Mutating a nanobody against a gamma-butyrobetaine hydroxylase-like domain

The target, a gamma-butyrobetaine hydroxylase-like N-terminal domain-containing protein from Planctomycetota: MPATPTKLEKPSDDRLRITWSDGTLREYTVRELREACPCANCREKHGGPPAPSNELPVLQPGQGGPITLAAMRPAGNYAYNIEFSDGHDSGIYMFELLYRLGKPAE

The starting binder, a nanobody (VHH) of 122 residues: QVQLVESGGGSVQPGESLRLSCQASGRLSYIHYVAWYRQAPGKQRELVARIDRYGGAEYGDSAWGRFTISRDNTRNTVYLQMTSLNVEDTAVYYCNGERFDDGGPPGWRDYWGRGTQVTVSS

Co-folded model of the target and the binder:
Amino acid sequence: MPATPTKLEKPSDDRLRITWSDGTLREYTVRELREACPCANCREKHGGPPAPSNELPVLQPGQGGPITLAAMRPAGNYAYNIEFSDGHDSGIYMFELLYRLGKPAE
Amino acid sequence: QVQLVESGGGSVQPGESLRLSCQASGRLSYIHYVAWYRQAPGKQRELVARIDRYGGAEYGDSAWGRFTISRDNTRNTVYLQMTSLNVEDTAVYYCNGERFDDGGPPGWRDYWGRGTQVTVSS
């Protein structure tokens, strides 16, 4: 059976922790999640120049603060739609992807 | 969907008290945690106090013993009573709410107010 999330925690503004149904605990940085976005990032990676986001981030969101999560909404039975503080909310993160991202927590 | 609006900030002298209010536009009882954070210029935002739906409260190191958080679900408002203020308490104070949704996979969302300024100066 594939593992599914059973608990969400935020140890800090820039971290997310997911407890999985198999007991695994994984921790993610919000930046890692934003960079792994499966939809808008794809367009940007073809990038030519688009946008500045080509740059290190200028400190993107435009001001020196780190990006944070705004919402984690289940999408179907297989994914989360994740919304970020910069308004980006088009990414659908399959649980299989999230299970591979991040690092073990303990 | 839920909006949080802070009020009660202002300028005071050291040793005085202020009471901040955070009013929710929806039913406060649906919000699992409400917290006050503060941020002084050039510093990271820090937790001041947090209260759960049942009244359980926790406090950051800077607030311990001087500040009290409380909630009134009938008025959809969370309060931060601050006493014995000193100049290090000068900051913008933000109200934050976290809601967790039931479901097979759990959901989560937070809400932030715009902040209210507290200035302590002699």
């Amino acid at each position: 059976m594939p593992a599914t999330p059973t608990k969400l925690e935020k140890p800090s503004d820039d971290r997310l922790r997911i407890t999985w149904s198999d007991g695994t605990l994984r921790e993610y940085t919000v930046r890692e999640l934003r960079e792994a976005c499966p939809c808008a990032n794809c367009r940007e990676k073809h990038g030519g120049p688009p946008a500045p986001s080509n740059e290190l981030p200028v400190l993107q969101p435009g001001q020196g603060g780190p990006i944070t999560l705004a919402a984690m909404r289940p999408a179907g039975n297989y994914a989360y739609n994740i919304e970020f503080s910069d308004g980006h909310d088009s990414g659908i993160y399959m649980f299989e992807l999230l299970y591979r991202l991040g690092k073990p927590a303990e | 969907q839920v909006q949080l609006v802070e009020s009660g900030g202002g300028s005071v002298q050291p040793g005085e008290s202020l009471r901040l209010s955070c009013q929710a536009s929806g039913r406060l009882s649906y919000i699992h945690y409400v917290a006050w954070y503060r941020q002084a210029p050039g510093k990271q935002r820090e937790l001041v106090a947090r209260i759960d739906r049942y009244g359980g409260a926790e406090y950051g190191d800077s607030a311990w013993g001087r500040f009290t958080i409380s909630r009134d679900n009938t008025r959809n408002t969370v309060y931060l009573q601050m006493t014995s203020l000193n100049v290090e308490d000068t900051a913008v104070y933000y109200c934050n709410g976290e809601r967790f949704d039931d479901g097979g996979p759990p959901g989560w969302r937070d809400y932030w107010g715009r902040g209210t300024q507290v200035t302590v100066s002699s």

The site comprised the target's strands T6–E9 and A70–P74, their neighbouring loops, Y80 on another strand and F95 in a helix. The starting nanobody met it through CDR3. Residues are numbered sequentially along each chain, not by an antibody scheme. All structures and changes in binding were predicted by computation, not observed. Each round mutated the best design so far, called the reference.

Round 1. W108E replaced a CDR3 tryptophan that lay against target K10 and L69–M72 and shared a backbone hydrogen bond with target M72. The variant was predicted to bind far more weakly than the reference. It could not be placed reliably on the target. A short, charged side chain was probably a poor substitute for a broad ring on this largely nonpolar patch.

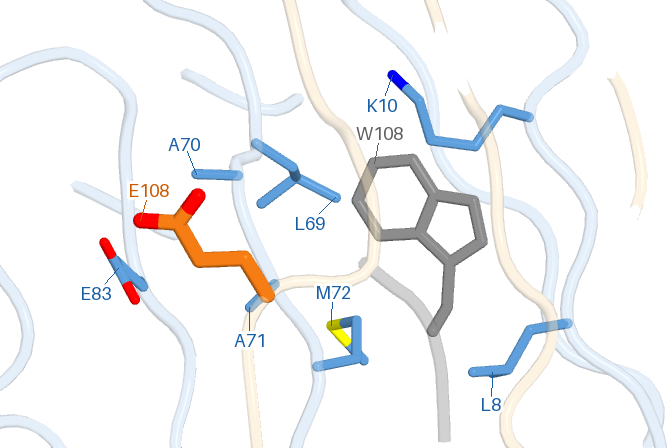
W108E laid onto the earlier pose near target K10 and L69–M72, with the old side chain gray, the new one orange and target residues blue. Each close-up shows one of several predicted models, with close polar atoms joined by dashes; only those that persist from model to model count as bonds in the text.

Round 2. R109G/D110Y changed the next two CDR3 residues. R109 had touched target A71, close to the like charge of target R73, while D110 had made a backbone hydrogen bond with target A70. The predicted verdict was a loss. The binding geometry became uncertain, and the effects of added flexibility at 109 and added bulk at 110 could not be separated.

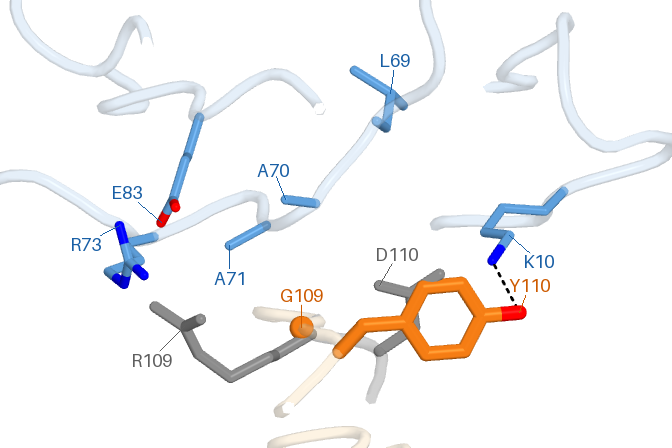
R109G/D110Y near target L69, A70, A71 and R73.

Round 3. R109N changed only the arginine, removing the positive charge beside target A71 and R73. Carrying it, the binder was expected to attach much less firmly. No dependable pose emerged. Any relief of repulsion was apparently outweighed, perhaps because arginine helped to shape the loop, but its contacts did not explain so large a loss.

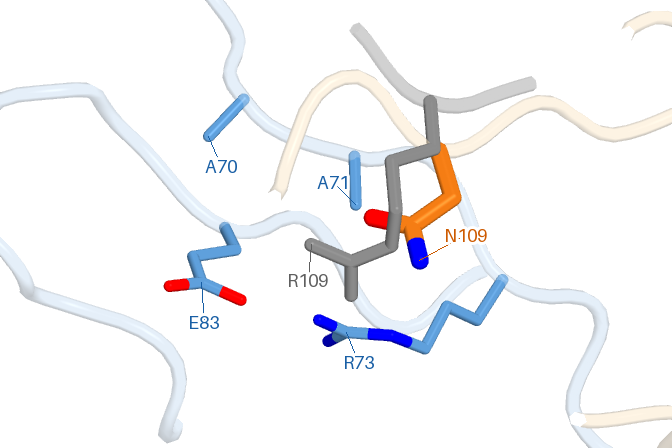
R109N near target A71, R73 and E83.

Round 4. P105M replaced a CDR3 proline resting on target P74 and F95. With the reference as baseline, predicted affinity fell sharply. The model found no convincing placement. Since methionine is also nonpolar, the likely loss was proline's compact shape or its restraint on the backbone.

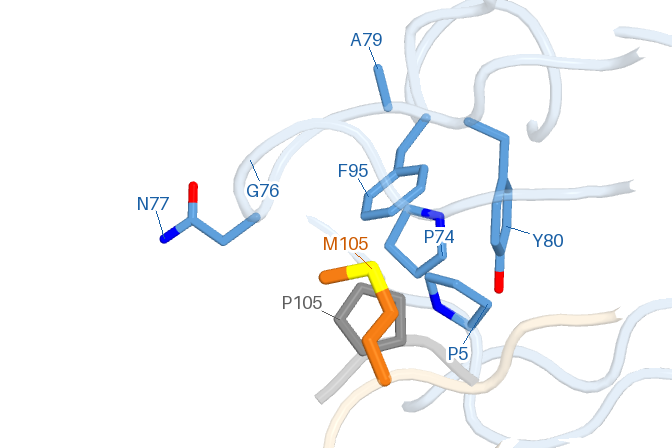
P105M near target P74, Y80 and F95.

Round 5. G107A/W108F altered a CDR3 glycine that only grazed target L8, M72 and P74, together with the tryptophan covering target K10 and L69–M72. The computed effect was favorable, and the pair entered the reference. A107 settled against target P74, while F108 touched target K10, L69 and A71 and kept the backbone bond to M72. Binder E98 also gained a salt bridge with target K10. A steadier loop and a better-fitting ring were both plausible causes, but neither mutation was tested alone.

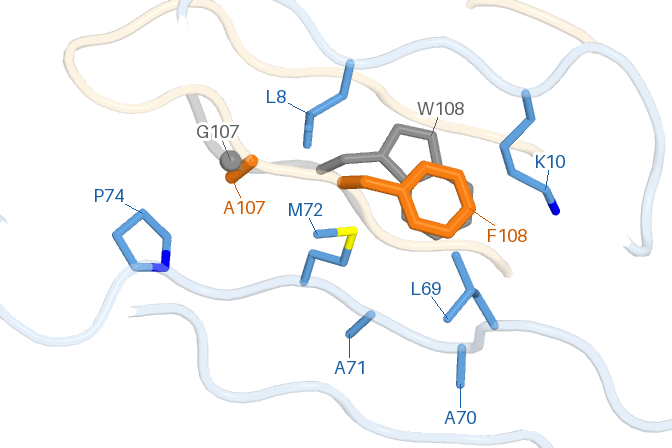
G107A/W108F near target K10, L69–M72 and P74.

Round 6. Y30D put an acid in place of a CDR1 tyrosine that had no lasting contact with the target. Under this mutation, predicted binding was essentially unaffected, and the reference stood. The aspartate made no lasting contact either, consistent with a position outside the interface.

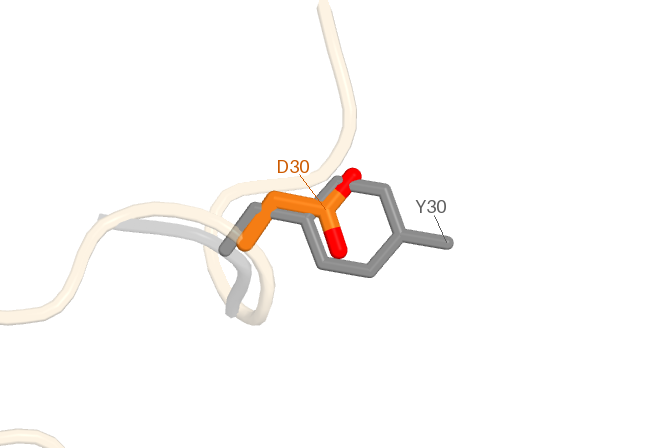
Y30D, with no target residue near enough to draw.

Round 7. D110A trimmed the CDR3 aspartate that lay against target A70 and bonded to its backbone. The variant was predicted to bind more tightly and became the reference. Alanine kept both interactions, while binder R109 lost its contact with target A71. The hydrogen bond needed no carboxylate, so removing that group may have spared the cost of drawing a charge partly out of water.

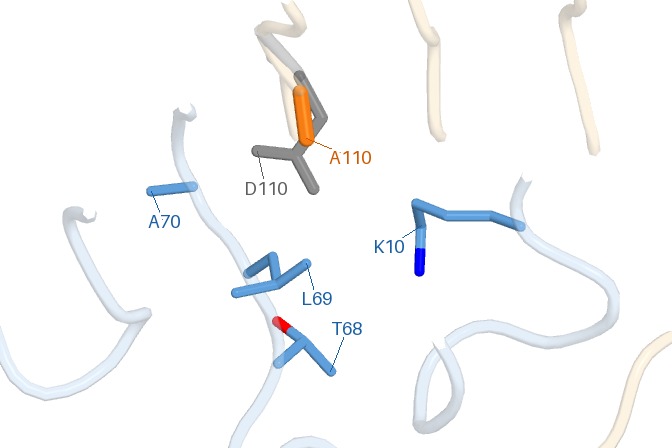
D110A near target K10, T68, L69 and A70.

Round 8. Y30D was applied to the updated reference, in which the tyrosine still stood clear of the target. The predicted verdict was neutral, and the mutation was not kept. D30 remained out of contact. In the binder's framework, R45 gained a hydrogen bond to the backbone of target G62 and Y94 touched target P61, without evident benefit.

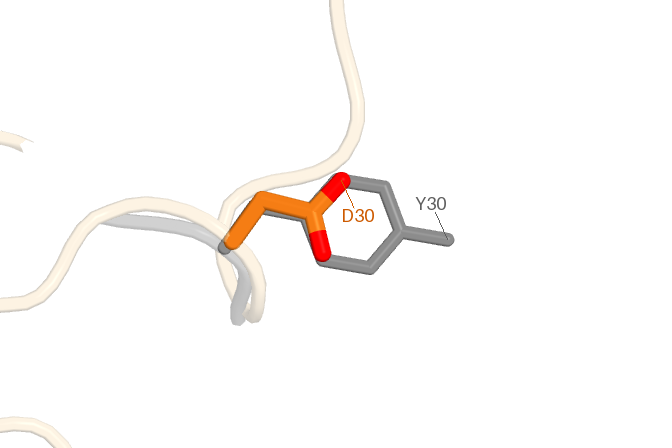
Y30D, with no target residue within drawing range.

Round 9. F100W enlarged a CDR3 ring lying along target L8, E9 and K10. Carrying it, the binder was expected to hold less firmly. Tryptophan touched the same residues, and binder R109 regained target A71. The contacts did not account for the loss, although the larger ring may have fitted less comfortably.

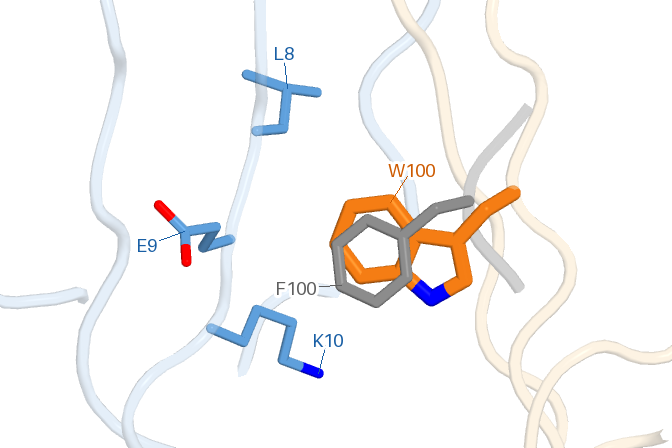
F100W beside target L8, E9 and K10.

Round 10. A107K placed a long, positive side chain where alanine touched target P74. Predicted affinity stayed near baseline, so alanine was retained. Lysine also touched P74, probably through the carbons near its backbone, leaving its charge in solvent.

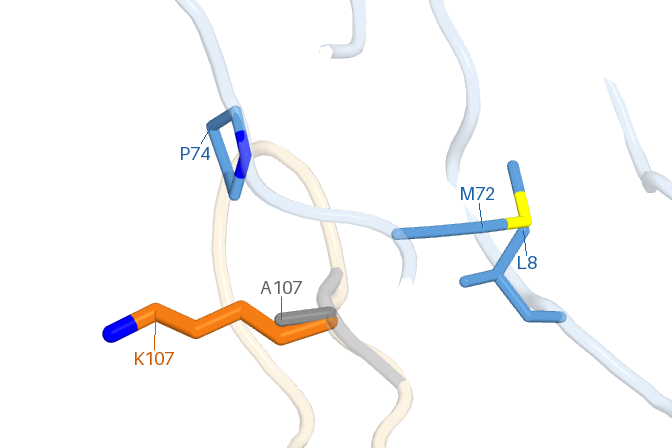
A107K near target L8, M72 and P74.

Round 11. A110F substituted an aromatic ring for the methyl group beside target A70. The computed effect was strongly unfavorable. The backbone bond survived, but the ring lay against target K10 instead of A70. Binder E98 lost its contact and salt bridge with that lysine, and binder F100 lost target L8. New contacts from binder F108 to target L8 and binder R109 to target A71 did not compensate. The ring seemed to have crowded the lysine away from its partner.

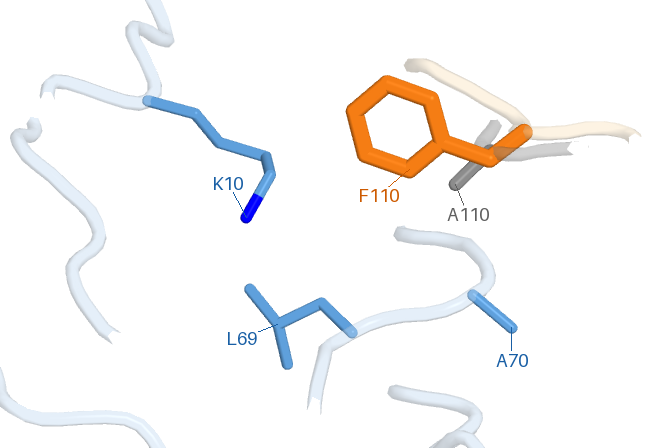
A110F near target K10, L69 and A70.

Round 12. A110P replaced the same alanine, whose backbone was bonded to target A70. Under this mutation, predicted binding was far worse. The complex had no well-defined arrangement. Proline lacks an amide hydrogen and restricts the main chain, and either feature could have disrupted the pairing with the target strand.

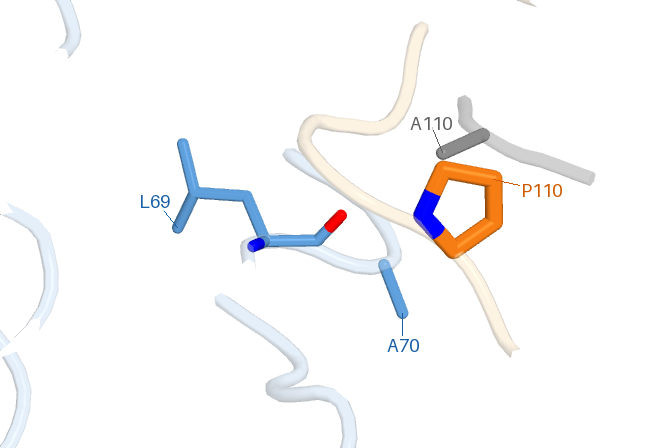
A110P laid onto the earlier pose beside target L69 and A70.

Round 13. P106V replaced a CDR3 proline that nestled against target P5–L8 and accepted a backbone hydrogen bond from target Y80. The variant was predicted to bind more weakly than the reference. Valine kept that bond and touched target K7 and L8, but no longer P5 or T6. Binder P105 also lost target P5, and binder F100 lost target K10. The proline ring had probably both filled this spot and positioned its neighbours.

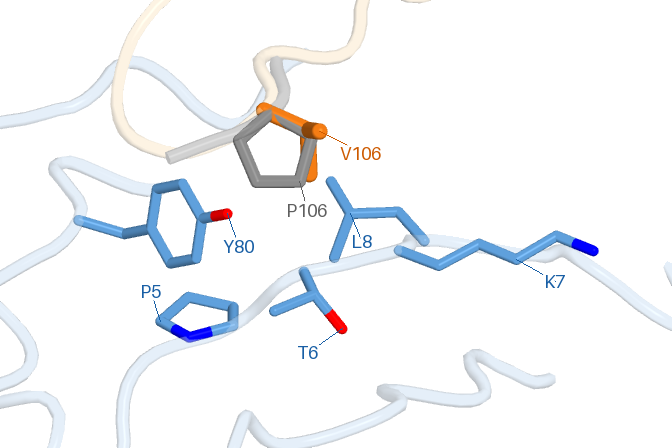
P106V near target P5–L8 and Y80.

Round 14. F108N put a small amide in place of the ring that covered target K10 and L69–A71, at the position bonded to the backbone of target M72. The predicted verdict was a heavy loss. No trustworthy pose was found. As asparagine is uncharged, the result suggested that charge alone had not caused the loss with glutamate, and that the nonpolar ring mattered.

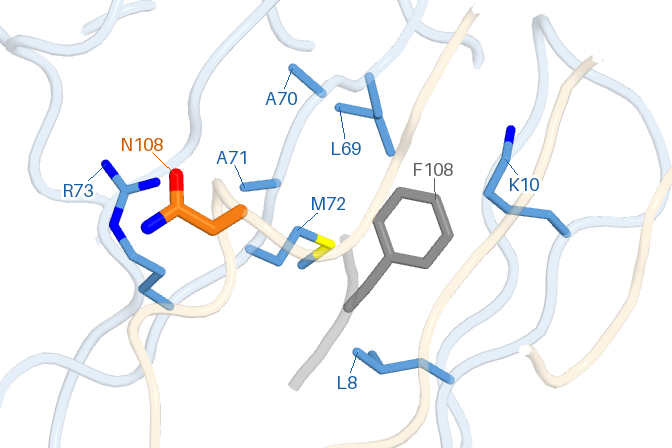
F108N laid onto the earlier pose near target K10 and L69–R73.

Round 15. P106A/A110P altered both the proline against target P5–L8 and Y80 and the alanine paired with target A70. Carrying the two, the binder was expected to attach far less firmly. Its position on the target was left uncertain. A110P alone had produced a similar result, so the part played by P106A could not be judged.

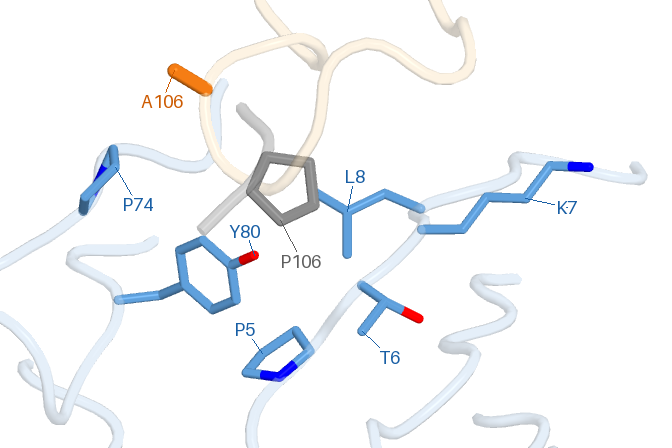
The P106A site of P106A/A110P, near target P5–L8 and Y80.

Round 16. F108Q exchanged the ring over target K10 and L69–A71 for a longer amide. Against the reference, predicted affinity dropped steeply. Again the binder could not be placed with confidence. Extra length was apparently no substitute for a flat, hydrophobic face.

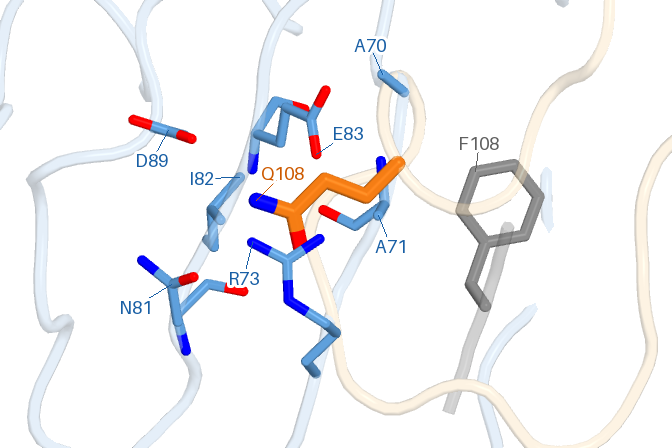
F108Q laid onto the earlier pose, with target A70, A71, R73 and E83 among the residues drawn.

Round 17. R50D reversed the charge of a CDR2 arginine that only brushed target K10. The computed effect was neutral, and arginine stayed. Aspartate formed no persistent contact, so it was probably too distant to profit from the lysine's opposite charge.

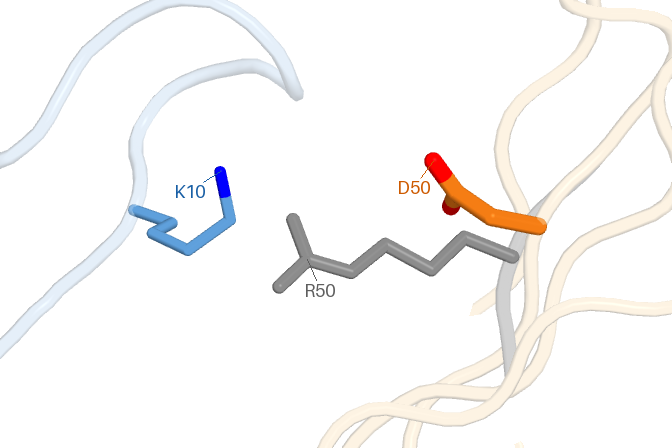
R50D near target K10.

Round 18. A110I introduced a branched hydrocarbon in place of the methyl group against target A70. Under this mutation, predicted binding was worse. Isoleucine kept the contact and backbone bond with A70 but also reached target K10. Binder E98 lost its salt bridge, and binder F100 lost target E9, although binder F108 gained target L8 and binder R109 gained target A71. As with phenylalanine, bulk here appeared to disturb the arrangement around the lysine.

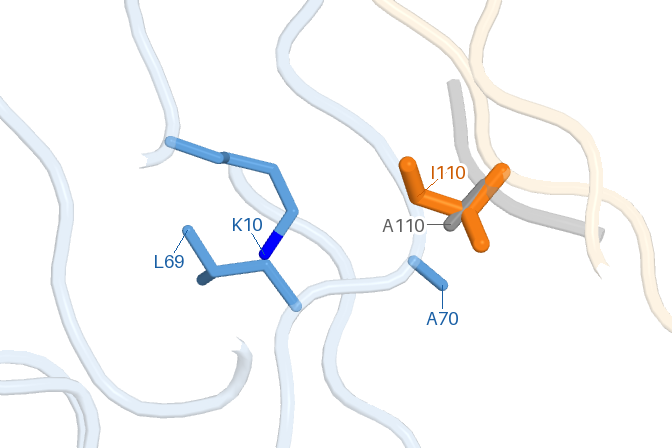
A110I near target K10, L69 and A70.

Round 19. D101Y replaced a CDR3 aspartate that had no sustained contact with the target. The variant was predicted to bind more tightly and became the reference. Tyrosine made no sustained contact either, but binder Y33 now touched target K10, and framework residues Q44 and L47 reached target P66 and D13, respectively. The benefit was presumably indirect, perhaps through loop shape or the binder's orientation.

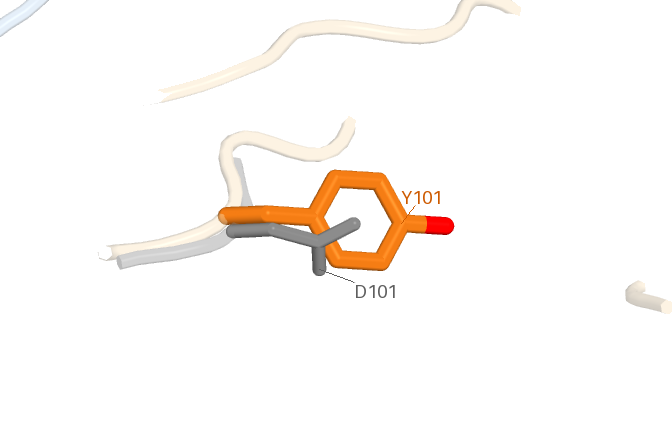
D101Y, with no target residue close enough to show.

The best design carried D101Y/G107A/W108F/D110A. It had a confidently modelled interface and was predicted to bind far better than the starting nanobody.

Its sequence: QVQLVESGGGSVQPGESLRLSCQASGRLSYIHYVAWYRQAPGKQRELVARIDRYGGAEYGDSAWGRFTISRDNTRNTVYLQMTSLNVEDTAVYYCNGERFYDGGPPAFRAYWGRGTQVTVSS

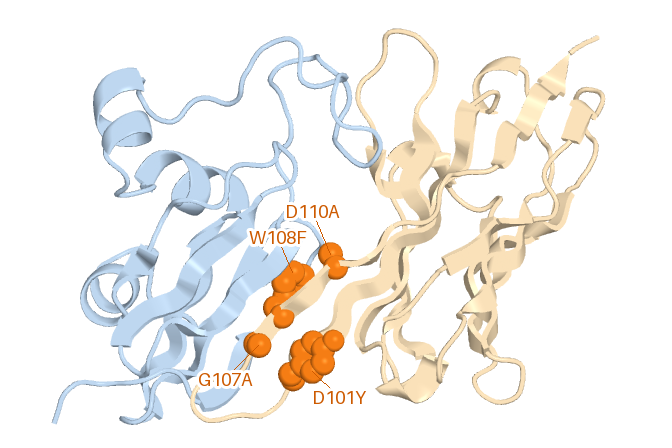
The whole final complex, with the target pale blue, the binder pale orange and the side chains that differ from the start as orange spheres.

Overall, the predictions favored a CDR3 that paired with the backbone of target M72 and A70 through binder positions 108 and 110. Position 108 needed an aromatic ring over target K10 and L69–M72, and none of the polar replacements served. Position 110 did best with small, uncharged alanine, which left room for the salt bridge between binder E98 and target K10. Proline and bulky side chains there were to be avoided.

The predictions also preferred proline at binder 105, against target P74 and F95, and at 106, against target P5–L8. Phenylalanine suited 100 better than tryptophan, and arginine suited 109 better than asparagine despite nearby target R73. Position 107 accepted alanine or lysine, and acids at 30 and 50 brought no gain. Tyrosine was favored over aspartate at 101, even though neither had a steady contact with the target.